Engineer: How does a nanobody grip a surface where acidic side chains sit among hydrophobic ones? That is the problem at this site on a KOW domain-containing protein from Monoglobus.

The target sequence is: MTDLIESKLTVGDIVKSTAGRGSGRIYLVVKSLENGYVYISDGKTRKINNAKLKKNKHLVKLGNINDLDFLDAPGGTADAEIRKILKEV

The starting nanobody, numbered sequentially rather than by an antibody scheme, is: QVQLVESGGGLVQAGGSLRLSCAASGFTISTYSGWWYRQAPGKEREWVAAISSGEGTTWYADSVKGRFTISRDNAKNTVYLQMNSLKPEDTAVYYCNVRLRRGGEIVNQYWGQGTQVTVSA

In silico complex, binder last:
Amino acid sequence: MTDLIESKLTVGDIVKSTAGRGSGRIYLVVKSLENGYVYISDGKTRKINNAKLKKNKHLVKLGNINDLDFLDAPGGTADAEIRKILKEV
Amino acid sequence: QVQLVESGGGLVQAGGSLRLSCAASGFTISTYSGWWYRQAPGKEREWVAAISSGEGTTWYADSVKGRFTISRDNAKNTVYLQMNSLKPEDTAVYYCNVRLRRGGEIVNQYWGQGTQVTVSA
């Protein structure tokens, strides 16, 4: 049960990295895995087609977005939308 | 019987307009996102436009921005593509696709059969 509070990240969550090379940077969760990992993207350094694999425990949730349909658009369109979303954090 | 049917295609001169319709039957489209793709002969299918299931946010391929408008009318169970300022390079079979997303995943989708759009010089 201890992992449920800290590791409960879902696609659409806006997160801040607390560890590693990207520490302090803000990302969008673009894929959630059941093993306590997610893929994160900022639409620039880590584009959606090269999203970063990250442990949930190294991320802090800052918010979330509900409209996820843009994630299915081709990468350039999806990346632009990610950048737009994260600019307003 | 689940069906997604495109209509409104045809032959038009460059600079003209067409409105494509994508009508759903056998299911309610309101919770689905709407998508248009096109495929010209000898080319791979390419994405054209999308409209979200929720707030109706729209996205467009660069090649059609400012000329095409995707919309939906949930009461009529239909997604539309208004195509203005048509060019010969817009000639293709246009396909409608709708997708149901839950929990970050696509859990259902349907494709239409396509409608031909031909733009003459």
């Amino acid at each position: 049960m201890t992992d449920l509070i800290e590791s409960k990240l879902t696609v659409g969550d806006i997160v801040k990295s607390t560890a590693g090379r990207g520490s302090g940077r803000i990302y969008l969760v673009v894929k959630s895995l059941e093993n306590g990992y997610v893929y994160i993207s900022d639409g620039k350094t880590r584009k959606i087609n090269n999203a970063k694999l990250k442990k949930n425990k190294h991320l802090v949730k800052l918010g979330n977005i509900n409209d996820l349909d843009f994630l299915d658009a081709p990468g350039g369109t999806a990346d632009a939308e990610i950048r737009k979303i994260l600019k307003e954090v | 019987q689940v069906q997604l049917v495109e209509s409104g295609g045809g032959l038009v001169q460059a600079g003209g307009s067409l409105r494509l319709s994508c009508a759903a039957s056998g299911f309610t489209i309101s919770t689905y996102s709407g998508w248009w793709y096109r495929q010209a002969p000898g080319k791979e299918r390419e994405w054209v436009a999308a409209i979200s299931s929720g707030e109706g946010t729209t996205w467009y391929a660069d090649s059609v921005k400012g000329r095409f408008t995707i919309s939906r009318d949930n009461a009529k169970n239909t997604v539309y593509l208004q195509m203005n300022s048509l060019k010969p390079e817009d000639t293709a079979v246009y396909y409608c696709n709708v997708r149901l997303r839950r929990g970050g995943e696509i859990v259902n989708q349907y494709w239409g059969q396509g409608t031909q759009v031909t733009v003459s010089a």

Analyst: Every structure and outcome here is a computed prediction, not a measurement. The site centers on the target's D67, D69 and D72, with L68, F70 and L71 among them and T77 and E81 nearby. The binder meets it with all three CDR loops and framework W47. Each step is compared with the reference, the best design so far.

Engineer: Take G54→L in the binder's CDR2, where glycine makes no steady contact. Is that beneficial, detrimental or neutral?

Analyst: Beneficial, by prediction, so it becomes the reference. L54 lies against the target's N66 and D67, and the binder's E55 now reaches D67 too. Leucine probably covers surface that glycine leaves bare.

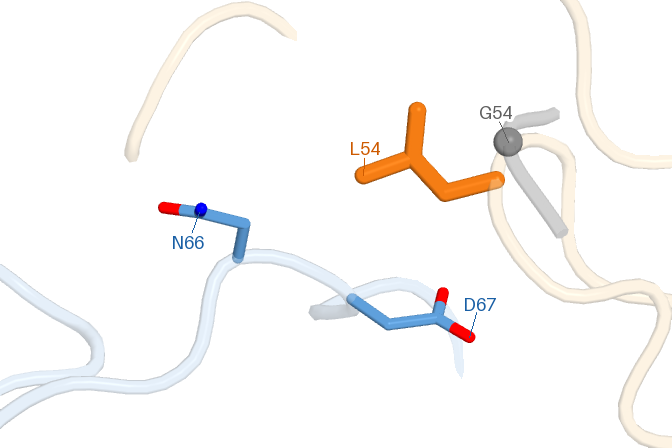
G54→L beside N66 and D67, with the old side chain gray, the new one orange and target residues blue. These views use one predicted model apiece and draw its polar contacts as dashes; the text counts only contacts that most of the models share.

Engineer: Next is E55→L/G104→N. E55 sits against the similarly charged D67, and G104 in CDR3 only grazes the target's V11. Would binding suffer?

Analyst: No, predicted binding improves, and both carry forward. L55 keeps the D67 contact without the charge. N104 meets the target's K31 and S32, hydrogen bonding to the S32 backbone, and the binder's R101 gains L71. Less repulsion and a new anchor could each contribute.

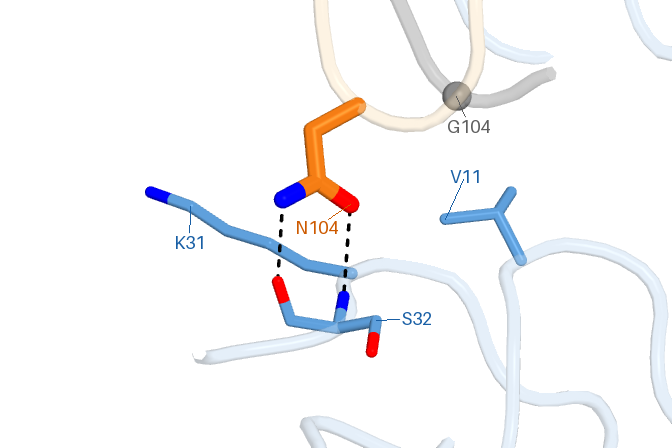
G104→N with target V11, K31 and S32.

Engineer: In W35→Y/R101→I, CDR1's W35 rests on D72 and A73, while CDR3's R101 lies along L68 and L71 and forms a salt bridge with D72. Does the variant retain less affinity?

Analyst: Yes, far less is predicted, and no reliable pose emerges. Isoleucine cannot form that salt bridge and tyrosine offers a smaller ring, so either could be responsible.

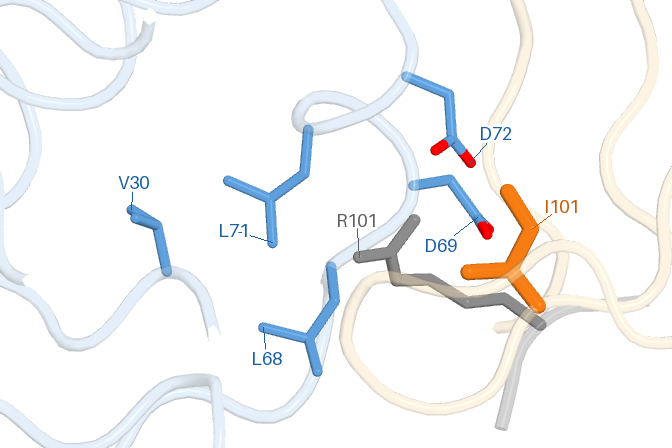
R101→I overlaid on the earlier pose, near target L68, L71 and D72.

Engineer: Before I order L54→S/N104→G, does it hurt? L54 covers N66 and D67, and N104 holds K31 and S32.

Analyst: Yes, modelled binding suffers badly. S54 and G104 merely brush D67 and V11, and R101 loses L71. The smaller residues seem to give up both added footholds.

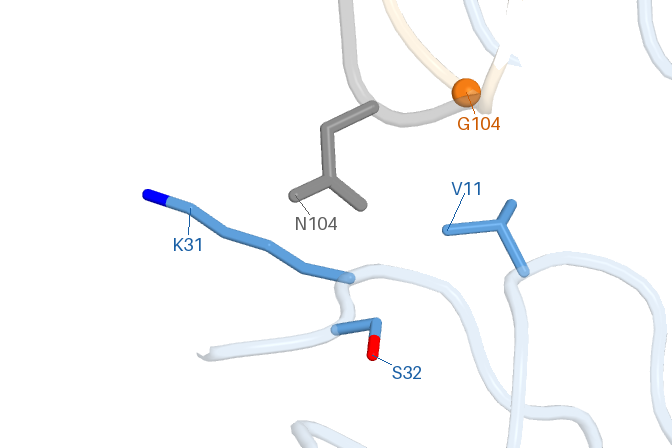
N104→G with target V11, K31 and S32.

Engineer: How would you label S33→P/R101→K? S33 in CDR1 sits against D69, and R101 spans L68, L71 and D72.

Analyst: Strongly detrimental in the prediction, with no dependable pose. Proline may distort CDR1, and lysine keeps the charge without arginine's broad, flat end. Their effects cannot be separated here.

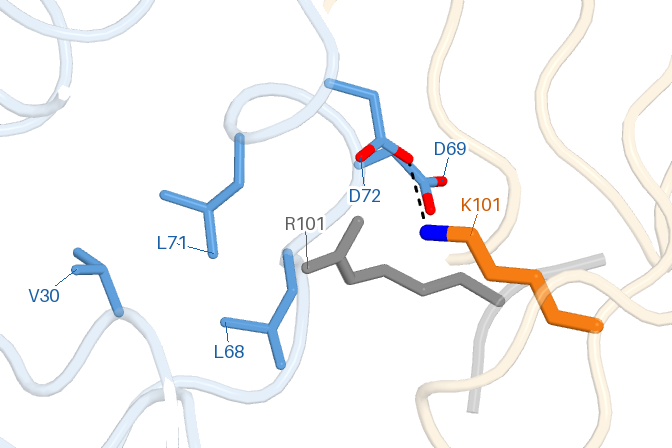
R101→K near target L68, L71 and D72.

Engineer: Would binding suffer with S33→D alone, replacing that serine against D69?

Analyst: Yes, the predicted loss is large, and the binder finds no convincing placement. A carboxylate beside D69 should be repelled, and the spot may also be too tight for it.

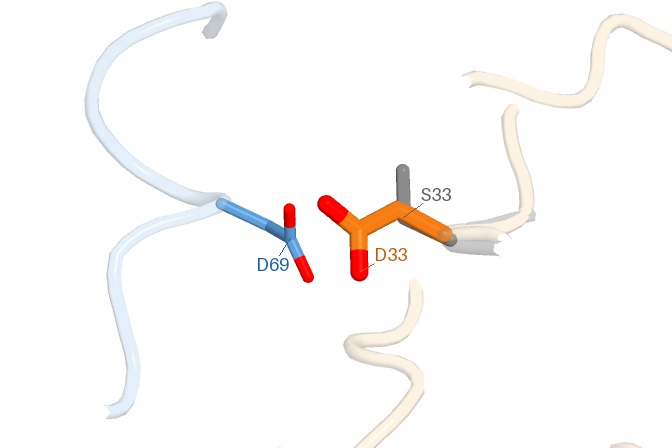
S33→D overlaid on the earlier pose, beside target D69.

Engineer: Consider L55→K/R101→K, where L55 touches D67 and R101 touches L68, L71 and D72. Is less affinity retained?

Analyst: Yes, much less, as computed. K55 still touches D67. K101 keeps the D72 salt bridge and the binder's R99 adds another, but K101 misses both leucines and N104 loses K31 and S32. Charge pairing alone apparently cannot replace that fit.

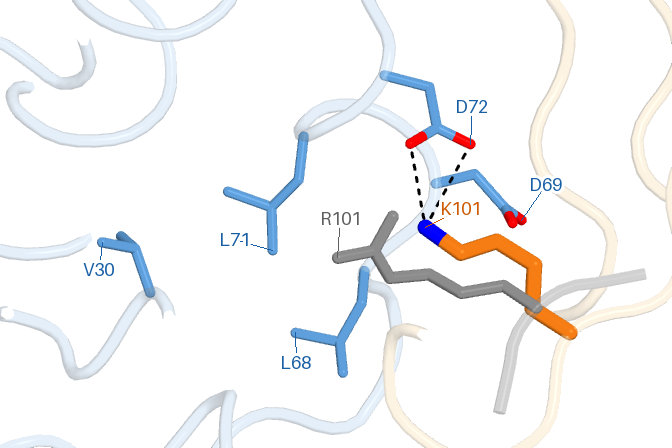
R101→K with target L68, L71 and D72.

Engineer: Does ordering S52→M/T57→S risk weaker binding? Both CDR2 residues hydrogen bond to D67, and S52 also touches D69.

Analyst: Yes, binding is expected to fall sharply. M52 contacts D67, D69 and F70, but both side-chain hydrogen bonds disappear, despite a new one from the L55 backbone to D67. N104 also loses its packing against S32. Extra bulk seems a poor trade for those polar bonds.

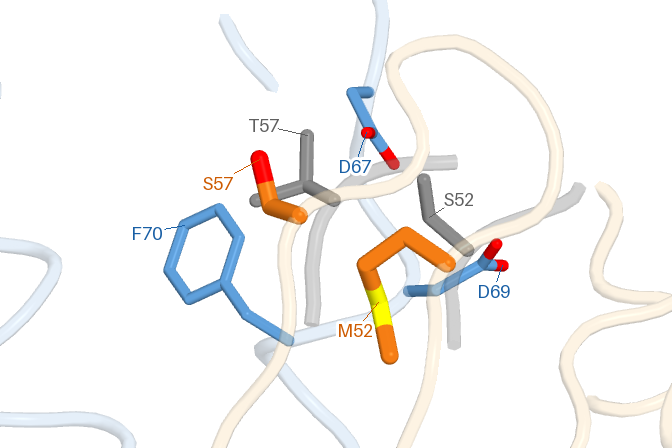
S52→M/T57→S with target D67, D69 and F70.

Engineer: Which label fits S33→D/G103→R? S33 meets D69, and G103 in CDR3 only skims V11.

Analyst: Heavily detrimental, by prediction, with no trustworthy pose. S33→D does that alone, so we learn only that R103 does not rescue it.

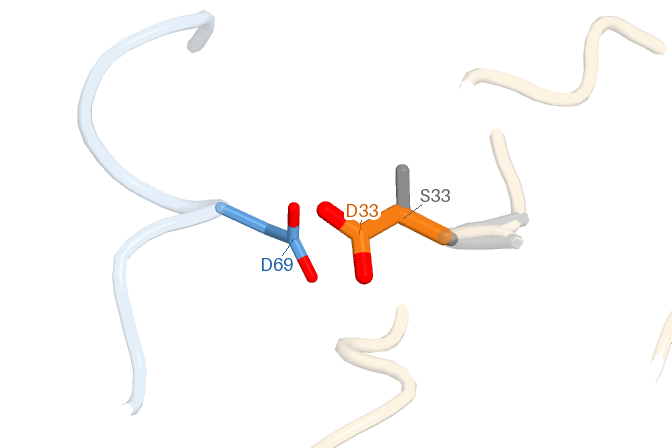
S33→D laid onto the earlier pose, next to target D69.

Engineer: W35→R/S52→H replaces the ring on D72 and A73 and the serine at D67 and D69. Would binding suffer?

Analyst: Yes, greatly, in the model. R35 forms salt bridges with D69 and D72, while H52 touches F70 and hydrogen bonds to E81 and the D67 backbone. But the pose shifts: the binder's W47 leaves P74 and T77, and its S53 loses a backbone hydrogen bond to D69. The new polar contacts appear to cost the original seating.

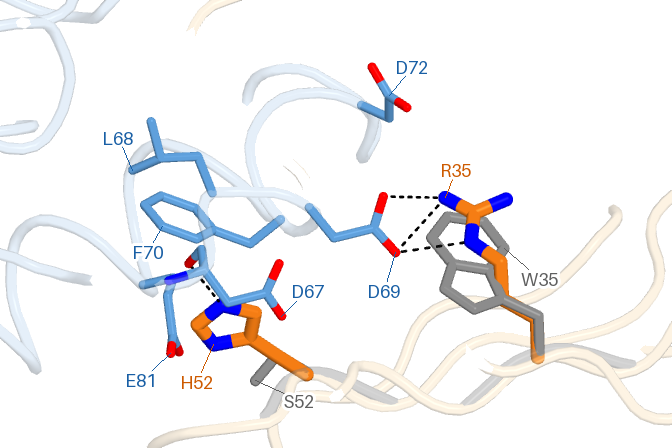
W35→R/S52→H near target D67, D69, D72 and E81, with the old binder laid onto the new pose.

Engineer: Does S52→A/W59→N retain less affinity? S52 bonds to D67, and CDR2's W59 covers F70, T77 and E81, hydrogen bonding to E81.

Analyst: Yes, predicted affinity is far lower, and the pose is unresolved. Losing a hydroxyl and a large aromatic face plausibly weakens two anchors at once.

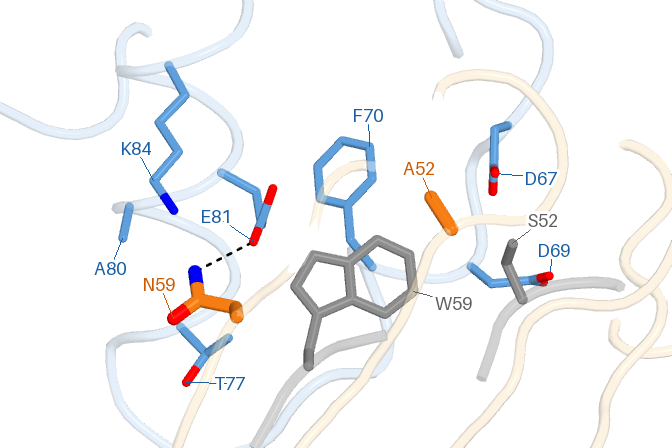
S52→A/W59→N with target D67, D69, F70, T77 and E81.

Engineer: Before I order S52→D, does changing just that serine at D67 and D69 hurt?

Analyst: Yes, the computed penalty is large. D52 hydrogen bonds to the D69 backbone but puts negative charge beside both aspartates, while L54 loses D67 and R101 loses L71. Repulsion is likely here, and all the replacements at 52 share the loss of a small hydroxyl.

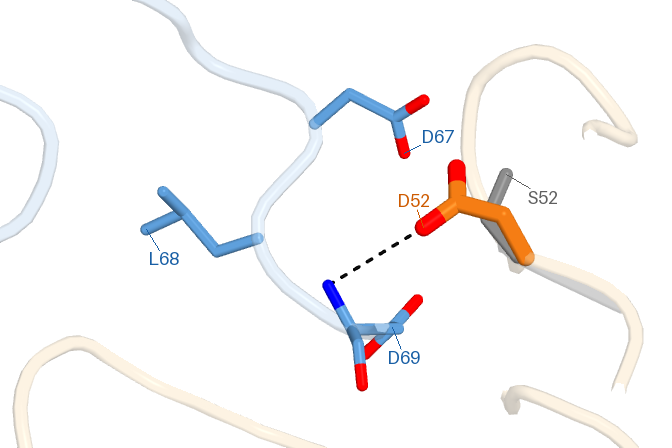
S52→D with target D67, L68 and D69.

Engineer: What is the label for N104→S/I106→W in CDR3? N104 holds K31 and S32, and I106 rests on D72.

Analyst: Markedly detrimental, as predicted. S104 only grazes the target's V30 and K31, and W106 reaches nothing beyond D72. Elsewhere, T57 loses its D67 bond and W59 its packing on E81. Serine may be too short, or tryptophan may nudge the binder aside.

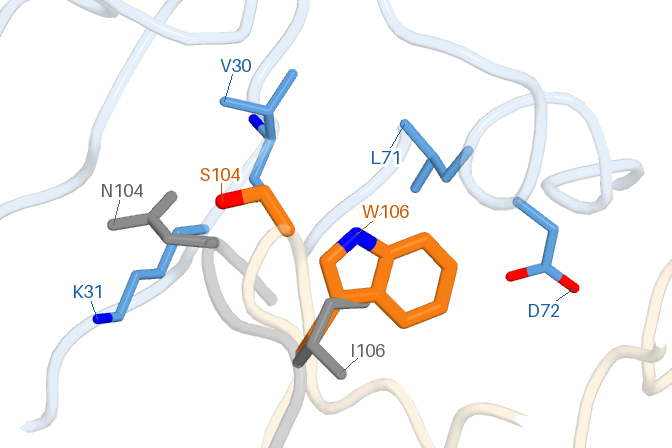
N104→S/I106→W near target V30, K31 and D72, with the old binder laid onto the new pose.

Engineer: Would binding suffer with S33→K/W59→N? S33 faces D69, and W59 covers F70, T77 and E81.

Analyst: Yes, predicted binding drops steeply, with no credible pose. Lysine complements D69 in charge but may not fit, and asparagine cannot cover what tryptophan does. Neither substitution is isolated.

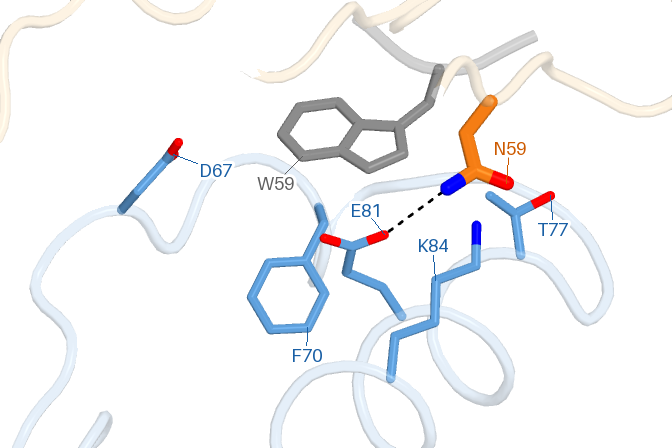
W59→N with target F70, T77 and E81.

Engineer: W59→I/N104→L changes that same tryptophan and the asparagine at K31 and S32. Does it retain less affinity?

Analyst: Yes, far less is expected. I59 keeps all three neighbors but cannot hydrogen bond to E81, and L104 moves to V11, giving up the S32 bond. R99 gains a D72 salt bridge, but R101 loses L71 and I106 loses D72. Hydrophobic contact seems insufficient without the hydrogen bonds.

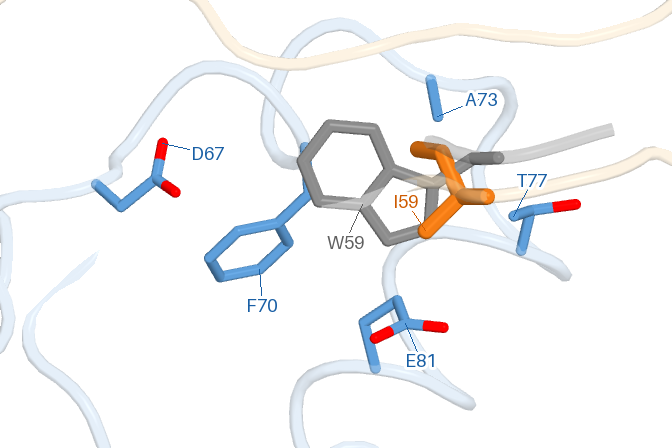
W59→I with target F70, T77 and E81.

Engineer: Before I order T57→S/R99→K, does it hurt? T57 hydrogen bonds to D67, and R99 in CDR3 scarcely reaches D72.

Analyst: No, it is predicted to help, and it becomes the reference. S57 keeps the D67 bond and K99 remains marginal at D72, so the contacts do not explain the gain. The bond's survival does suggest that methionine at 52 was behind its earlier loss.

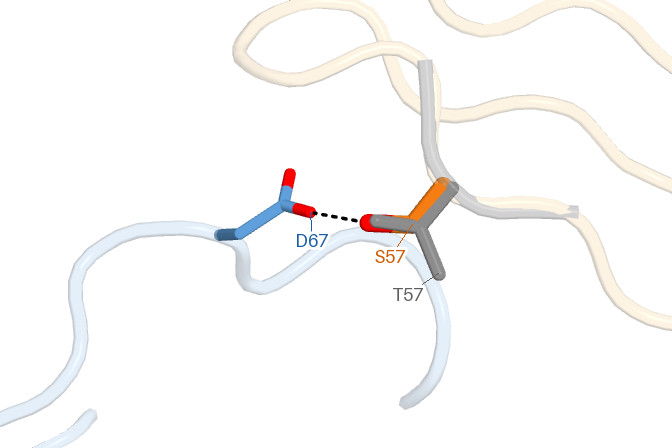
T57→S beside target D67.

Engineer: Which design is best overall?

Analyst: That one, carrying G54→L/E55→L/T57→S/R99→K/G104→N. Its predicted binding is far better than the start's, and its modelled interface is confident.

Its sequence is: QVQLVESGGGLVQAGGSLRLSCAASGFTISTYSGWWYRQAPGKEREWVAAISSLLGSTWYADSVKGRFTISRDNAKNTVYLQMNSLKPEDTAVYYCNVKLRRGNEIVNQYWGQGTQVTVSA

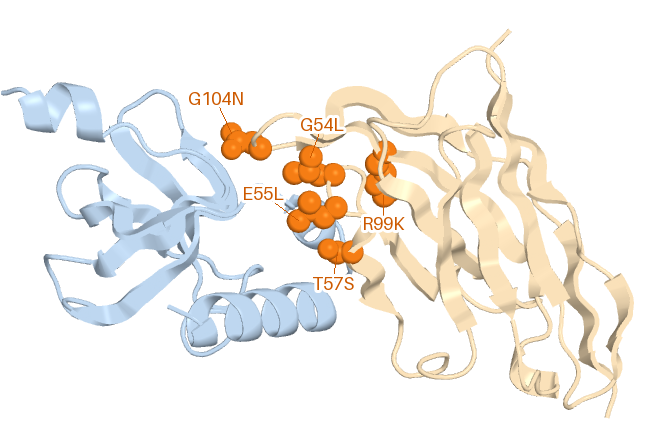
The final complex, with the target pale blue, the binder pale orange and side chains that differ from the start as orange spheres.

Engineer: So what does this target want from a binder?

Analyst: The predictions favor small, neutral polar residues around the target's D67 and D69: serines at binder positions 33, 52 and 53, and a hydroxyl at 57. Beside them, leucines at 54 and 55 cover N66 and D67. Large aromatic faces do the broad packing, with W35 on D72 and A73, W47 on P74 and T77, and W59 on F70 and T77 while bonding to E81. In CDR3, R101 combines leucine packing with a D72 salt bridge, I106 rests on D72, and N104 bonds to the S32 backbone.

The clearest thing to avoid is negative charge at 33 or 52. Variants that enlarge 52 or replace W35, W59, R101 or N104 also fare poorly, though that evidence mostly comes from paired substitutions. Despite the site's acidity, the predictions favor close fit and well-placed hydrogen bonds over simply adding positive charge.